The nanobody covers a mostly helical surface of a bacterial HEPN domain-containing protein, together with short stretches of adjoining loop. This surface mixes aliphatic and aromatic side chains with histidines, charged residues and exposed backbone.

Target sequence: MLSRKDIKKIAKTRLTDARILLNNKRWDGAVYLCGYAIELGLKCKICEILNWQEYPETRSEFNDYRTFKTHNLDVLLHLSGIESHIKANYLSDWSIVAKWKPEARYEPVGKVRLSDAKEMLKATQKLLKAL

Starting nanobody: QVQLQESGGGLVQPGGSLRLSCAASGFTSDDPYMYWVRQAPEKGLEWVSTIFYRDGEKYYKDSVKGRFTVSRDNAKNTLYLQMNSLKPEDAAQYYCARITYDRSSGRFKSYRGQGTQVTVSS

Predicted structure:
């Protein structure tokens, strides 16, 4: 189980880390950490809405909550209950982050351009404030 | 003024059925998200089921899937939870809940009613 407080802190830290990586020309890593920060922000929102103190982590903790066992940002946004608000007010920002998957950590280095990383970071910052 | 009122709880034997109702008032028609949660004594709130307004999509806690059915009557502005094959572990205070954008705070709020008690004997 990940506590709601810890999830929120990790999400903020990952955004800070992404900015450092951006400024040091590590753009693939910056984009990856932005997507992870959004995943954590959405999981934190789910906890807030359902009054969960912790989010499930292990297979046994998900046994009764398999709907919530996902890294897909679109699914997490749907389950968060704020999807219509985000898509009405932050559609362009959401479109930028929505393609992120945790498997991105295995992708070849060097495909992400500076402009992609800047765009992802800006969208991530706006979305985390809205969550 | 936003209000949610649950009803239909009671005492039932294992294997029995109950139908919970949630009458909603004071909400705008554009709110997309309603759900059922429950709380057993000395436990936290537990998500049970969600129904989405826009596409009517339904999700269930795995242990209730196939036994519980969430539904909505838009004409009565009422949410239902049909509970079949009830087990002792289903005994809890059941709440309906709704997420609404709170314009005064600029944030989303979850509203829930006072709940209705479901007791399963044994």
């Amino acid at each position: 189980m990940l506590s709601r407080k810890d999830i929120k802190k990790i999400a903020k830290t990952r955004l800070t880390d992404a900015r450092i990586l951006l400024n040091n020309k590590r753009w693939d890593g910056a984009v990856y950490l932005c997507g992870y920060a959004i995943e954590l922000g959405l999981k934190c929102k789910i906890c807030e809405i359902l009054n969960w103190q912790e989010y499930p982590e292990t297979r046994s903790e998900f046994n009764d909550y398999r709907t919530f066992k996902t890294h897909n940002l679109d699914v997490l946004l749907h389950l968060s209950g704020i999807e219509s608000h985000i898509k009405a007010n932050y559609l362009s920002d959401w479109s930028i982050v929505a393609k992120w998957k945790p498997e991105a950590r295995y992708e070849p280095v060097g495909k992400v351009r500076l402009s992609d990383a800047k765009e992802m970071l800006k969208a991530t910052q706006k979305l985390l404030k809205a969550l | 003024q936003v209000q949610l009122q649950e009803s239909g709880g009671g005492l039932v034997q294992p294997g029995g059925s109950l139908r919970l109702s949630c009458a909603a008032s004071g909400f705008t028609s554009d709110d997309p998200y309603m759900y059922w949660v429950r709380q057993a004594p000395e436990k936290g709130l537990e998500w049970v089921s969600t129904i989405f307004y826009r596409d009517g999509e339904k999700y269930y806690k795995d242990s209730v899937k196939g036994r519980f059915t969430v539904s909505r009557d838009n004409a009565k502005n009422t949410l239902y939870l049909q509970m079949n094959s009830l087990k002792p572990e289903d005994a809890a205070q059941y709440y309906c809940a709704r997420i609404t954008y709170d314009r005064s705070s600029g944030r989303f709020k979850s509203y829930r009613g006072q709940g209705t008690q479901v007791t399963v004997s044994s």

Numbering is sequential along each chain and follows no antibody scheme. At the outset, the binder's CDR1 lies against target Ile49, Leu50, Leu79 and Gly81, its CDR2 meets target Thr67 and His78, and its CDR3 reaches target Ile82 and His85. The framework covers the target loop around Asp64. All structures here are computational predictions, and every effect is calculated from the modelled interface rather than measured.

The first design introduces Phe52→Ser, and predicted binding is much stronger. Both side chains touch target His78, but with serine in CDR2, binder Tyr53, Glu57 and Tyr59 gain packing against target Ser84, His78 and Val75, respectively. The smaller residue probably lets its neighbours settle closer. This design becomes the parent sequence.

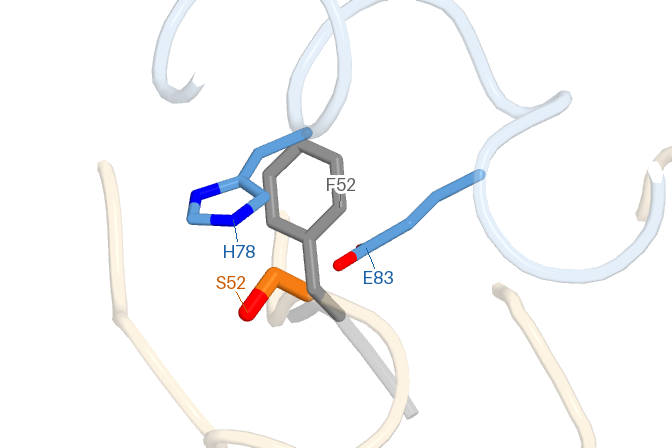
Phe52→Ser beside target His78 and Glu83, with the old side chain gray, the new one orange and target residues blue. Throughout, dashed lines are the polar contacts of just the one model drawn; only those that persist from model to model count as bonds in the text.

Ser52→Tyr/Tyr53→Gln is expected to reduce affinity. The new tyrosine hydrogen-bonds to the backbone of target Leu77 and His78, but position 53 gives up its backbone hydrogen bond to target Glu83 and its packing on Glu83 and Ser84. Binder Tyr59 also loses a hydrogen bond to target His78. The losses apparently outweigh the gains.

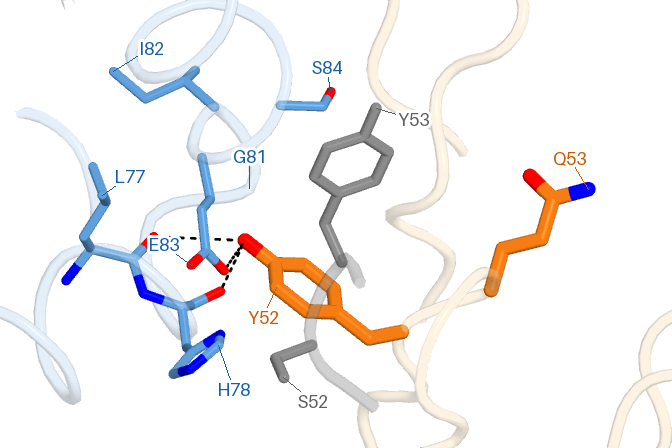
Ser52→Tyr/Tyr53→Gln with target Leu77, His78, Glu83 and Ser84.

With Tyr53→Leu, predicted binding is much weaker. The tyrosine rests on polar target residues, Glu83 and Ser84, which may accommodate a branched hydrocarbon poorly. No reliable model of the complex emerges to check that idea.

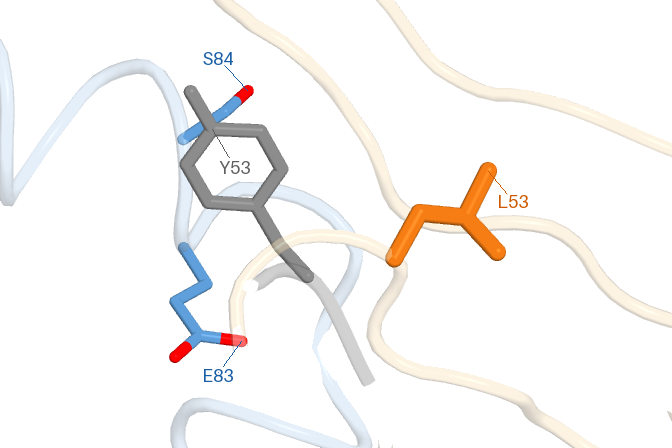
Tyr53→Leu with target Glu83 and Ser84.

Tyr53→His weakens predicted binding. Histidine still lies against target Glu83 and Ser84, but the backbone hydrogen bond to Glu83 disappears, and binder Ser52 and Glu57 stop packing on target His78. The placement of the CDR2 backbone may therefore matter more than having a ring here.

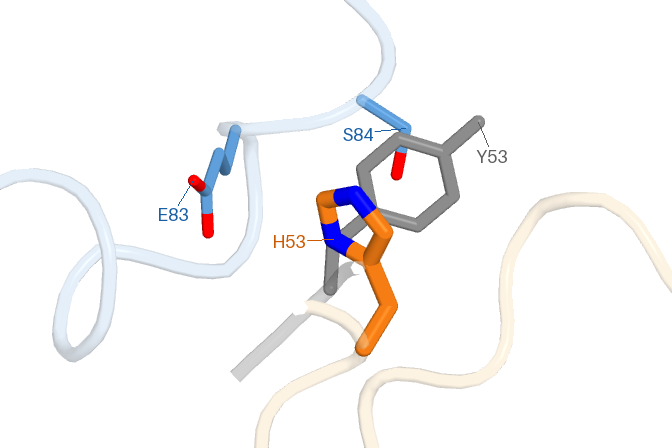
Tyr53→His with target Glu83 and Ser84.

In CDR3, Phe108→Ile is expected to reduce affinity sharply. The parent's phenylalanine sits against target Ile82 and His85, whereas the variant cannot be placed with confidence. A flat ring plausibly covers this patch better than a shorter, branched side chain.

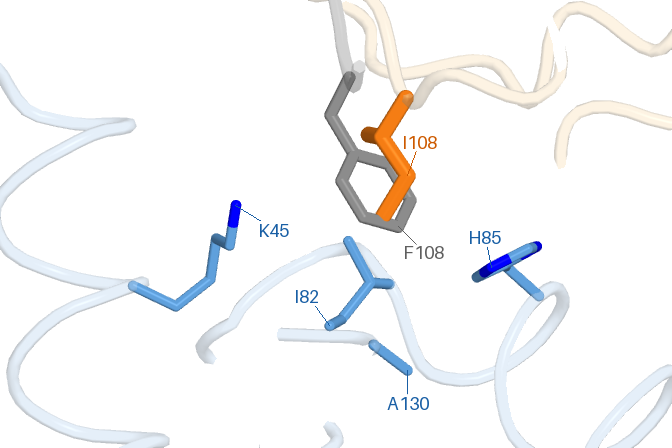
Phe108→Ile near target Ile82 and His85.

Predicted binding is much weaker for Pro32→Tyr/Phe108→Leu. Binder Pro32 has no lasting target contact, although it may shape CDR1, and leucine removes the ring facing target Ile82 and His85. The variant's contacts are uncertain, and the two effects cannot be separated.

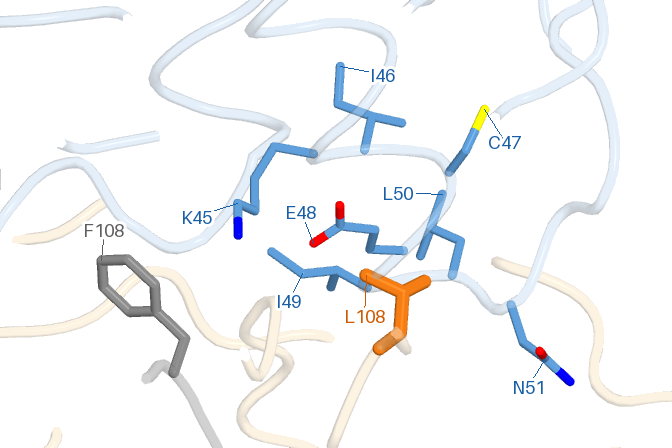
Phe108→Leu with the target segment from Lys45 to Asn51.

The CDR1 pair Tyr33→Thr/Tyr35→Ala greatly lowers expected affinity. In the parent sequence, Tyr33 hydrogen-bonds to the backbone of target Leu79 and covers Gly81, while binder Tyr35 touches target Ile49. The short replacements probably cannot span those distances, although no dependable arrangement is obtained.

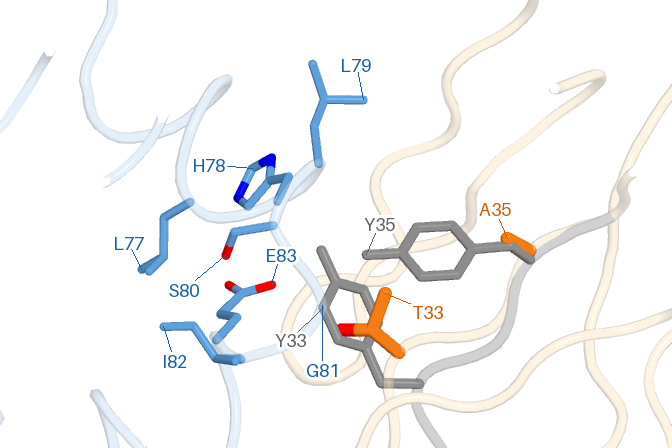
Tyr33→Thr/Tyr35→Ala with the target segment from Leu77 to Glu83.

For Tyr53→Phe/Phe108→His, predicted binding is much weaker. One mutation removes a hydroxyl from the residue beside target Glu83 and Ser84, and the other makes the ring facing target Ile82 and His85 smaller and more polar. The binder's position becomes uncertain, and either change could be responsible.

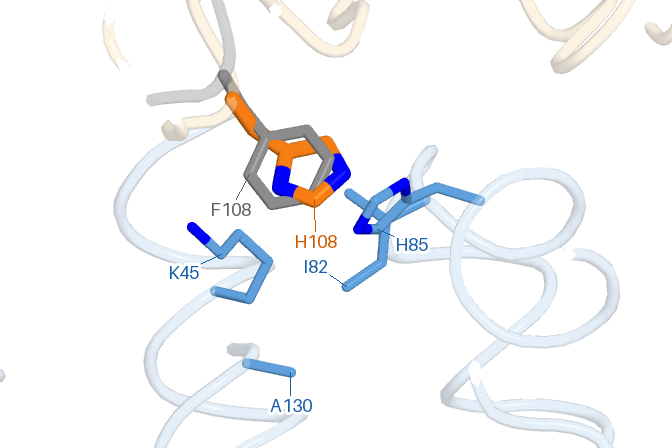
Phe108→His near target Ile82 and His85.

Tyr101→His is expected to reduce affinity substantially. This CDR3 position contacts target His85 before and after, and the only loss is a hydrogen bond from framework Asp62 to the backbone of target Tyr65. The contacts do not explain so large an effect.

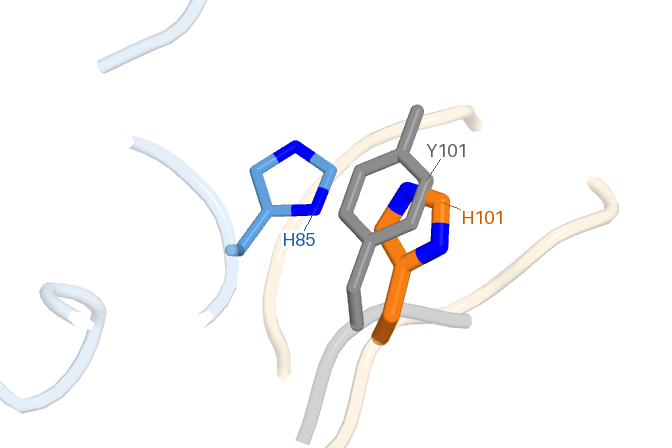
Tyr101→His beside target His85.

Tyr33→His/Tyr101→Ser gives weaker predicted binding. Binder His33 stays on target Gly81, but its hydrogen bond moves along the target backbone from Leu79 to His78, perhaps reflecting its shorter reach. The serine still touches target His85, while binder Asp62 loses its bond to target Tyr65. Neither mutation can be singled out.

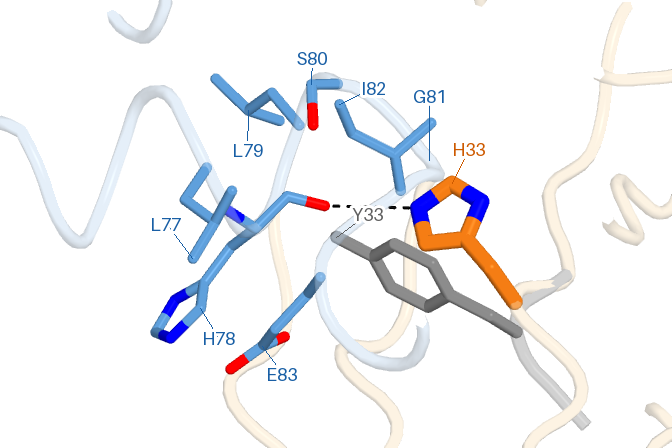
Tyr33→His with target His78, Leu79 and Gly81.

Tyr53→Gly/Ile99→Gly is expected to enhance affinity. Binder Gly53 sheds the tyrosine's packing but keeps the backbone hydrogen bond to target Glu83, and the backbone of binder Arg54 gains bonds to target Glu83 and Ser84. In CDR3, packing on target Ile49 and Gly81 dwindles at position 99 to a glancing contact with Ile49, while binder Tyr33 gains packing on target Leu79. Glycine's flexibility may let CDR2 fit the helix more closely, although neither mutation is tested alone. Both are carried forward with Ser52 in the new parent sequence.

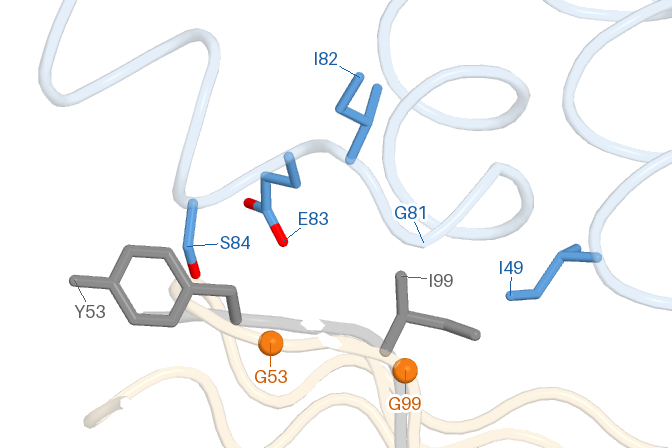
Tyr53→Gly/Ile99→Gly with target Ile49, Gly81, Glu83 and Ser84.

Asp55→Leu makes predicted binding much weaker. Despite lying near the like-charged target Glu83, the aspartate forms a salt bridge with target Lys87 and a hydrogen bond with target His78. Leucine holds no steady contact, and binder Gly53 and Arg54 lose their backbone bonds to target Glu83, suggesting that the carboxylate anchors the loop.

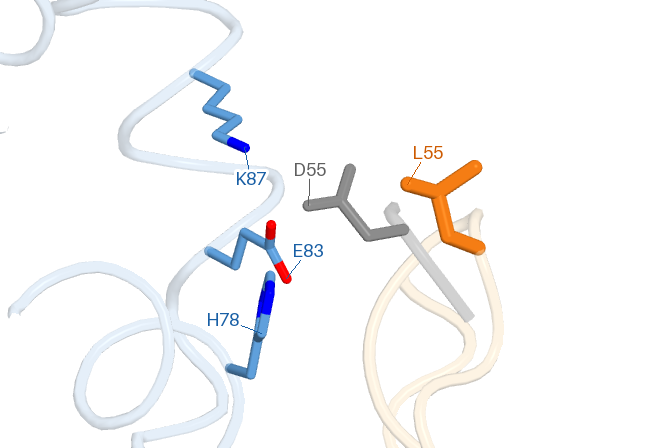
Asp55→Leu among target His78, Glu83 and Lys87.

Expected affinity falls steeply with Tyr33→Arg/Tyr59→Trp. The first mutation puts a flexible, charged chain where a ring covers target Leu79 and Gly81. The second enlarges a residue lodged among target Thr67, Val75, His78 and Leu79. Either could disrupt the fit, and the modelled complex is too uncertain to tell.

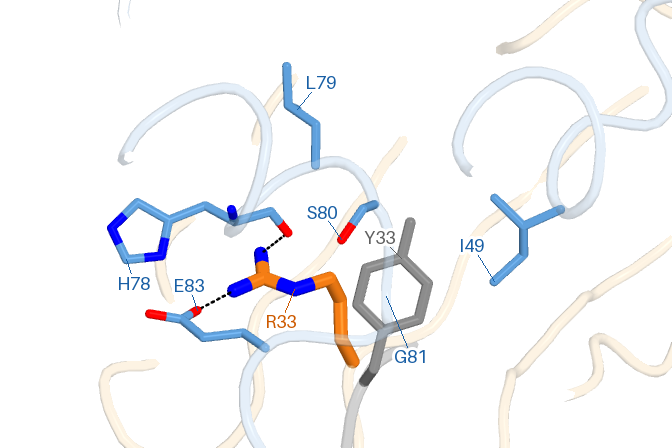
Tyr33→Arg near target Ile49, Leu79 and Gly81.

Tyr35→Val leaves predicted binding about the same. Valine keeps contact with target Leu50 but loses the packing and hydrogen bond at target Ile49, and a few contacts elsewhere also lapse. New contacts may compensate, as binder Leu45 engages target Asn51 and Trp52, and binder Thr50 meets target Leu79. The parent sequence keeps its tyrosine.

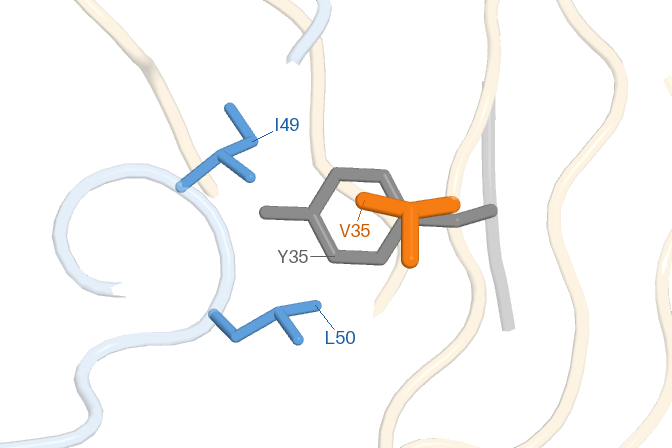
Tyr35→Val beside target Ile49 and Leu50.

With Asp55→Asn/Tyr101→Asn, predicted binding is weaker. Binder Asn101 touches target Ile82 as well as His85, but the neutral Asn55 lets go of target His78, Glu83 and Lys87, and binder Arg54 loses both backbone bonds. This fits a role for negative charge at position 55, although the second mutation may contribute.

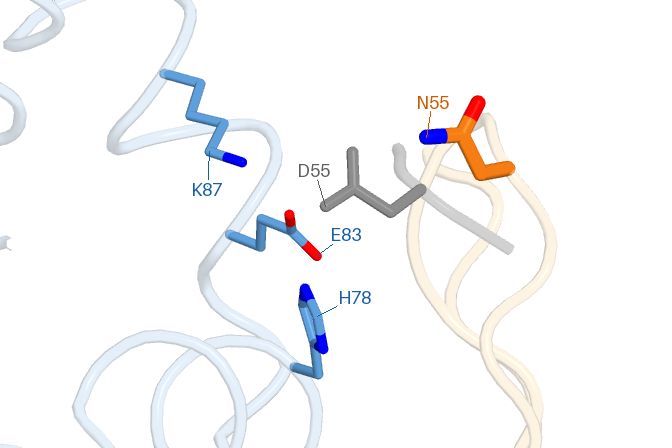
Asp55→Asn among target His78, Glu83 and Lys87.

Expected affinity is essentially unchanged by Arg107→Gly. Neither residue at this CDR3 position engages the target consistently, which probably explains the tolerance, although binder Arg54 loses its bond to target Ser84. The mutation is not retained.

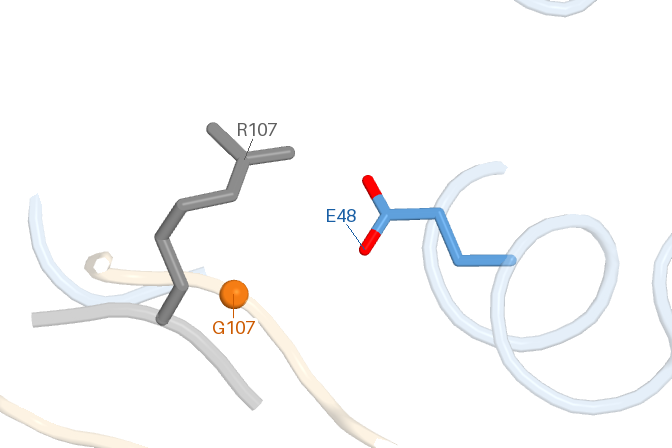
Arg107→Gly with target Glu48.

Tyr59→Trp on its own is expected to reduce affinity greatly. The tyrosine nestles among target Thr67, Val75, His78 and Leu79 and hydrogen-bonds to His78, whereas the variant finds no convincing orientation. The indole lacks the hydroxyl and may be too bulky. This mutation could suffice to explain its earlier result alongside Tyr33→Arg.

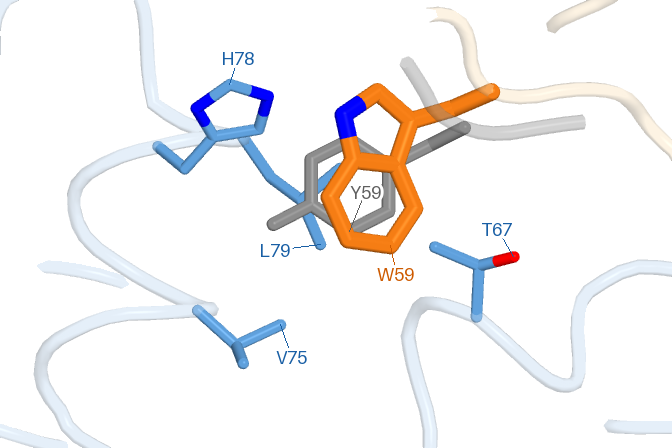
Tyr59→Trp with target Thr67, Val75, His78 and Leu79.

Predicted binding is much weaker with Tyr33→Ser/Ser110→Asp. The pair removes the ring lying on target Leu79 and Gly81 and places a charge where CDR3 touches the hydrophobic target Ile49. Both changes are plausibly costly, but there is no trustworthy structure from which to apportion them.

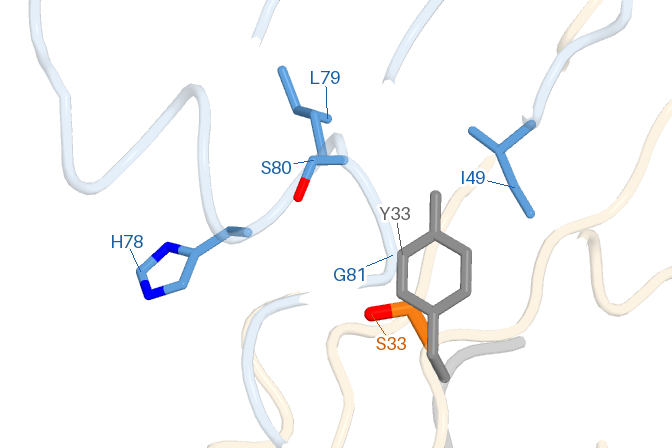
Tyr33→Ser near target Ile49, Leu79 and Gly81.

The best design overall is Phe52→Ser/Tyr53→Gly/Ile99→Gly. Its interface is modelled with confidence, and its predicted binding is much stronger than that of the starting nanobody.

Final sequence: QVQLQESGGGLVQPGGSLRLSCAASGFTSDDPYMYWVRQAPEKGLEWVSTISGRDGEKYYKDSVKGRFTVSRDNAKNTLYLQMNSLKPEDAAQYYCARGTYDRSSGRFKSYRGQGTQVTVSS

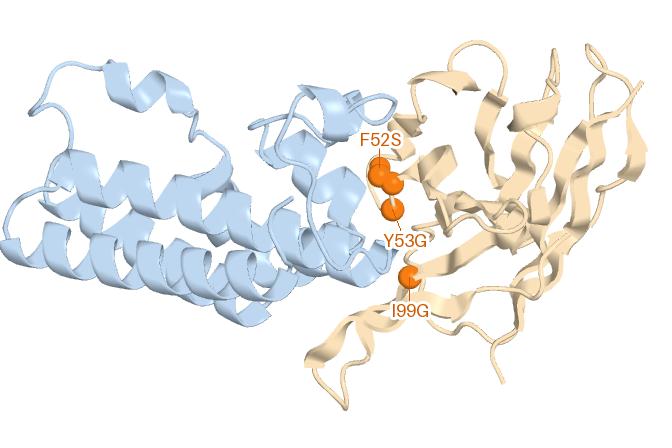
The final complex, with the target pale blue, the binder pale orange and Phe52→Ser/Tyr53→Gly/Ile99→Gly marked by orange spheres.

Against this target, the predictions favor a CDR2 that lies close to the target stretch from His78 to Lys87. On the binder, this means a small residue at 52, backbone at 53 and 54 able to bond to target Glu83 and Ser84, an aspartate at 55 for target His78 and Lys87, and a tyrosine at 59. Glycines at 53 and 99 are supported only as a pair. Around this core, the predictions favor keeping binder Tyr101, Phe108 and probably Tyr33, which is only ever changed in combination. Framework Trp47 packs against target Leu50, Tyr65 and Phe68, and binder residues 61 to 63 make polar contacts with target Asp64, though none of these is varied. Binder positions 35 and 107 tolerate valine and glycine, respectively. The changes to avoid are bulky rings at 52, leucine or histidine at 53, loss of the charge at 55, tryptophan at 59, histidine at 101 and an aliphatic side chain at 108.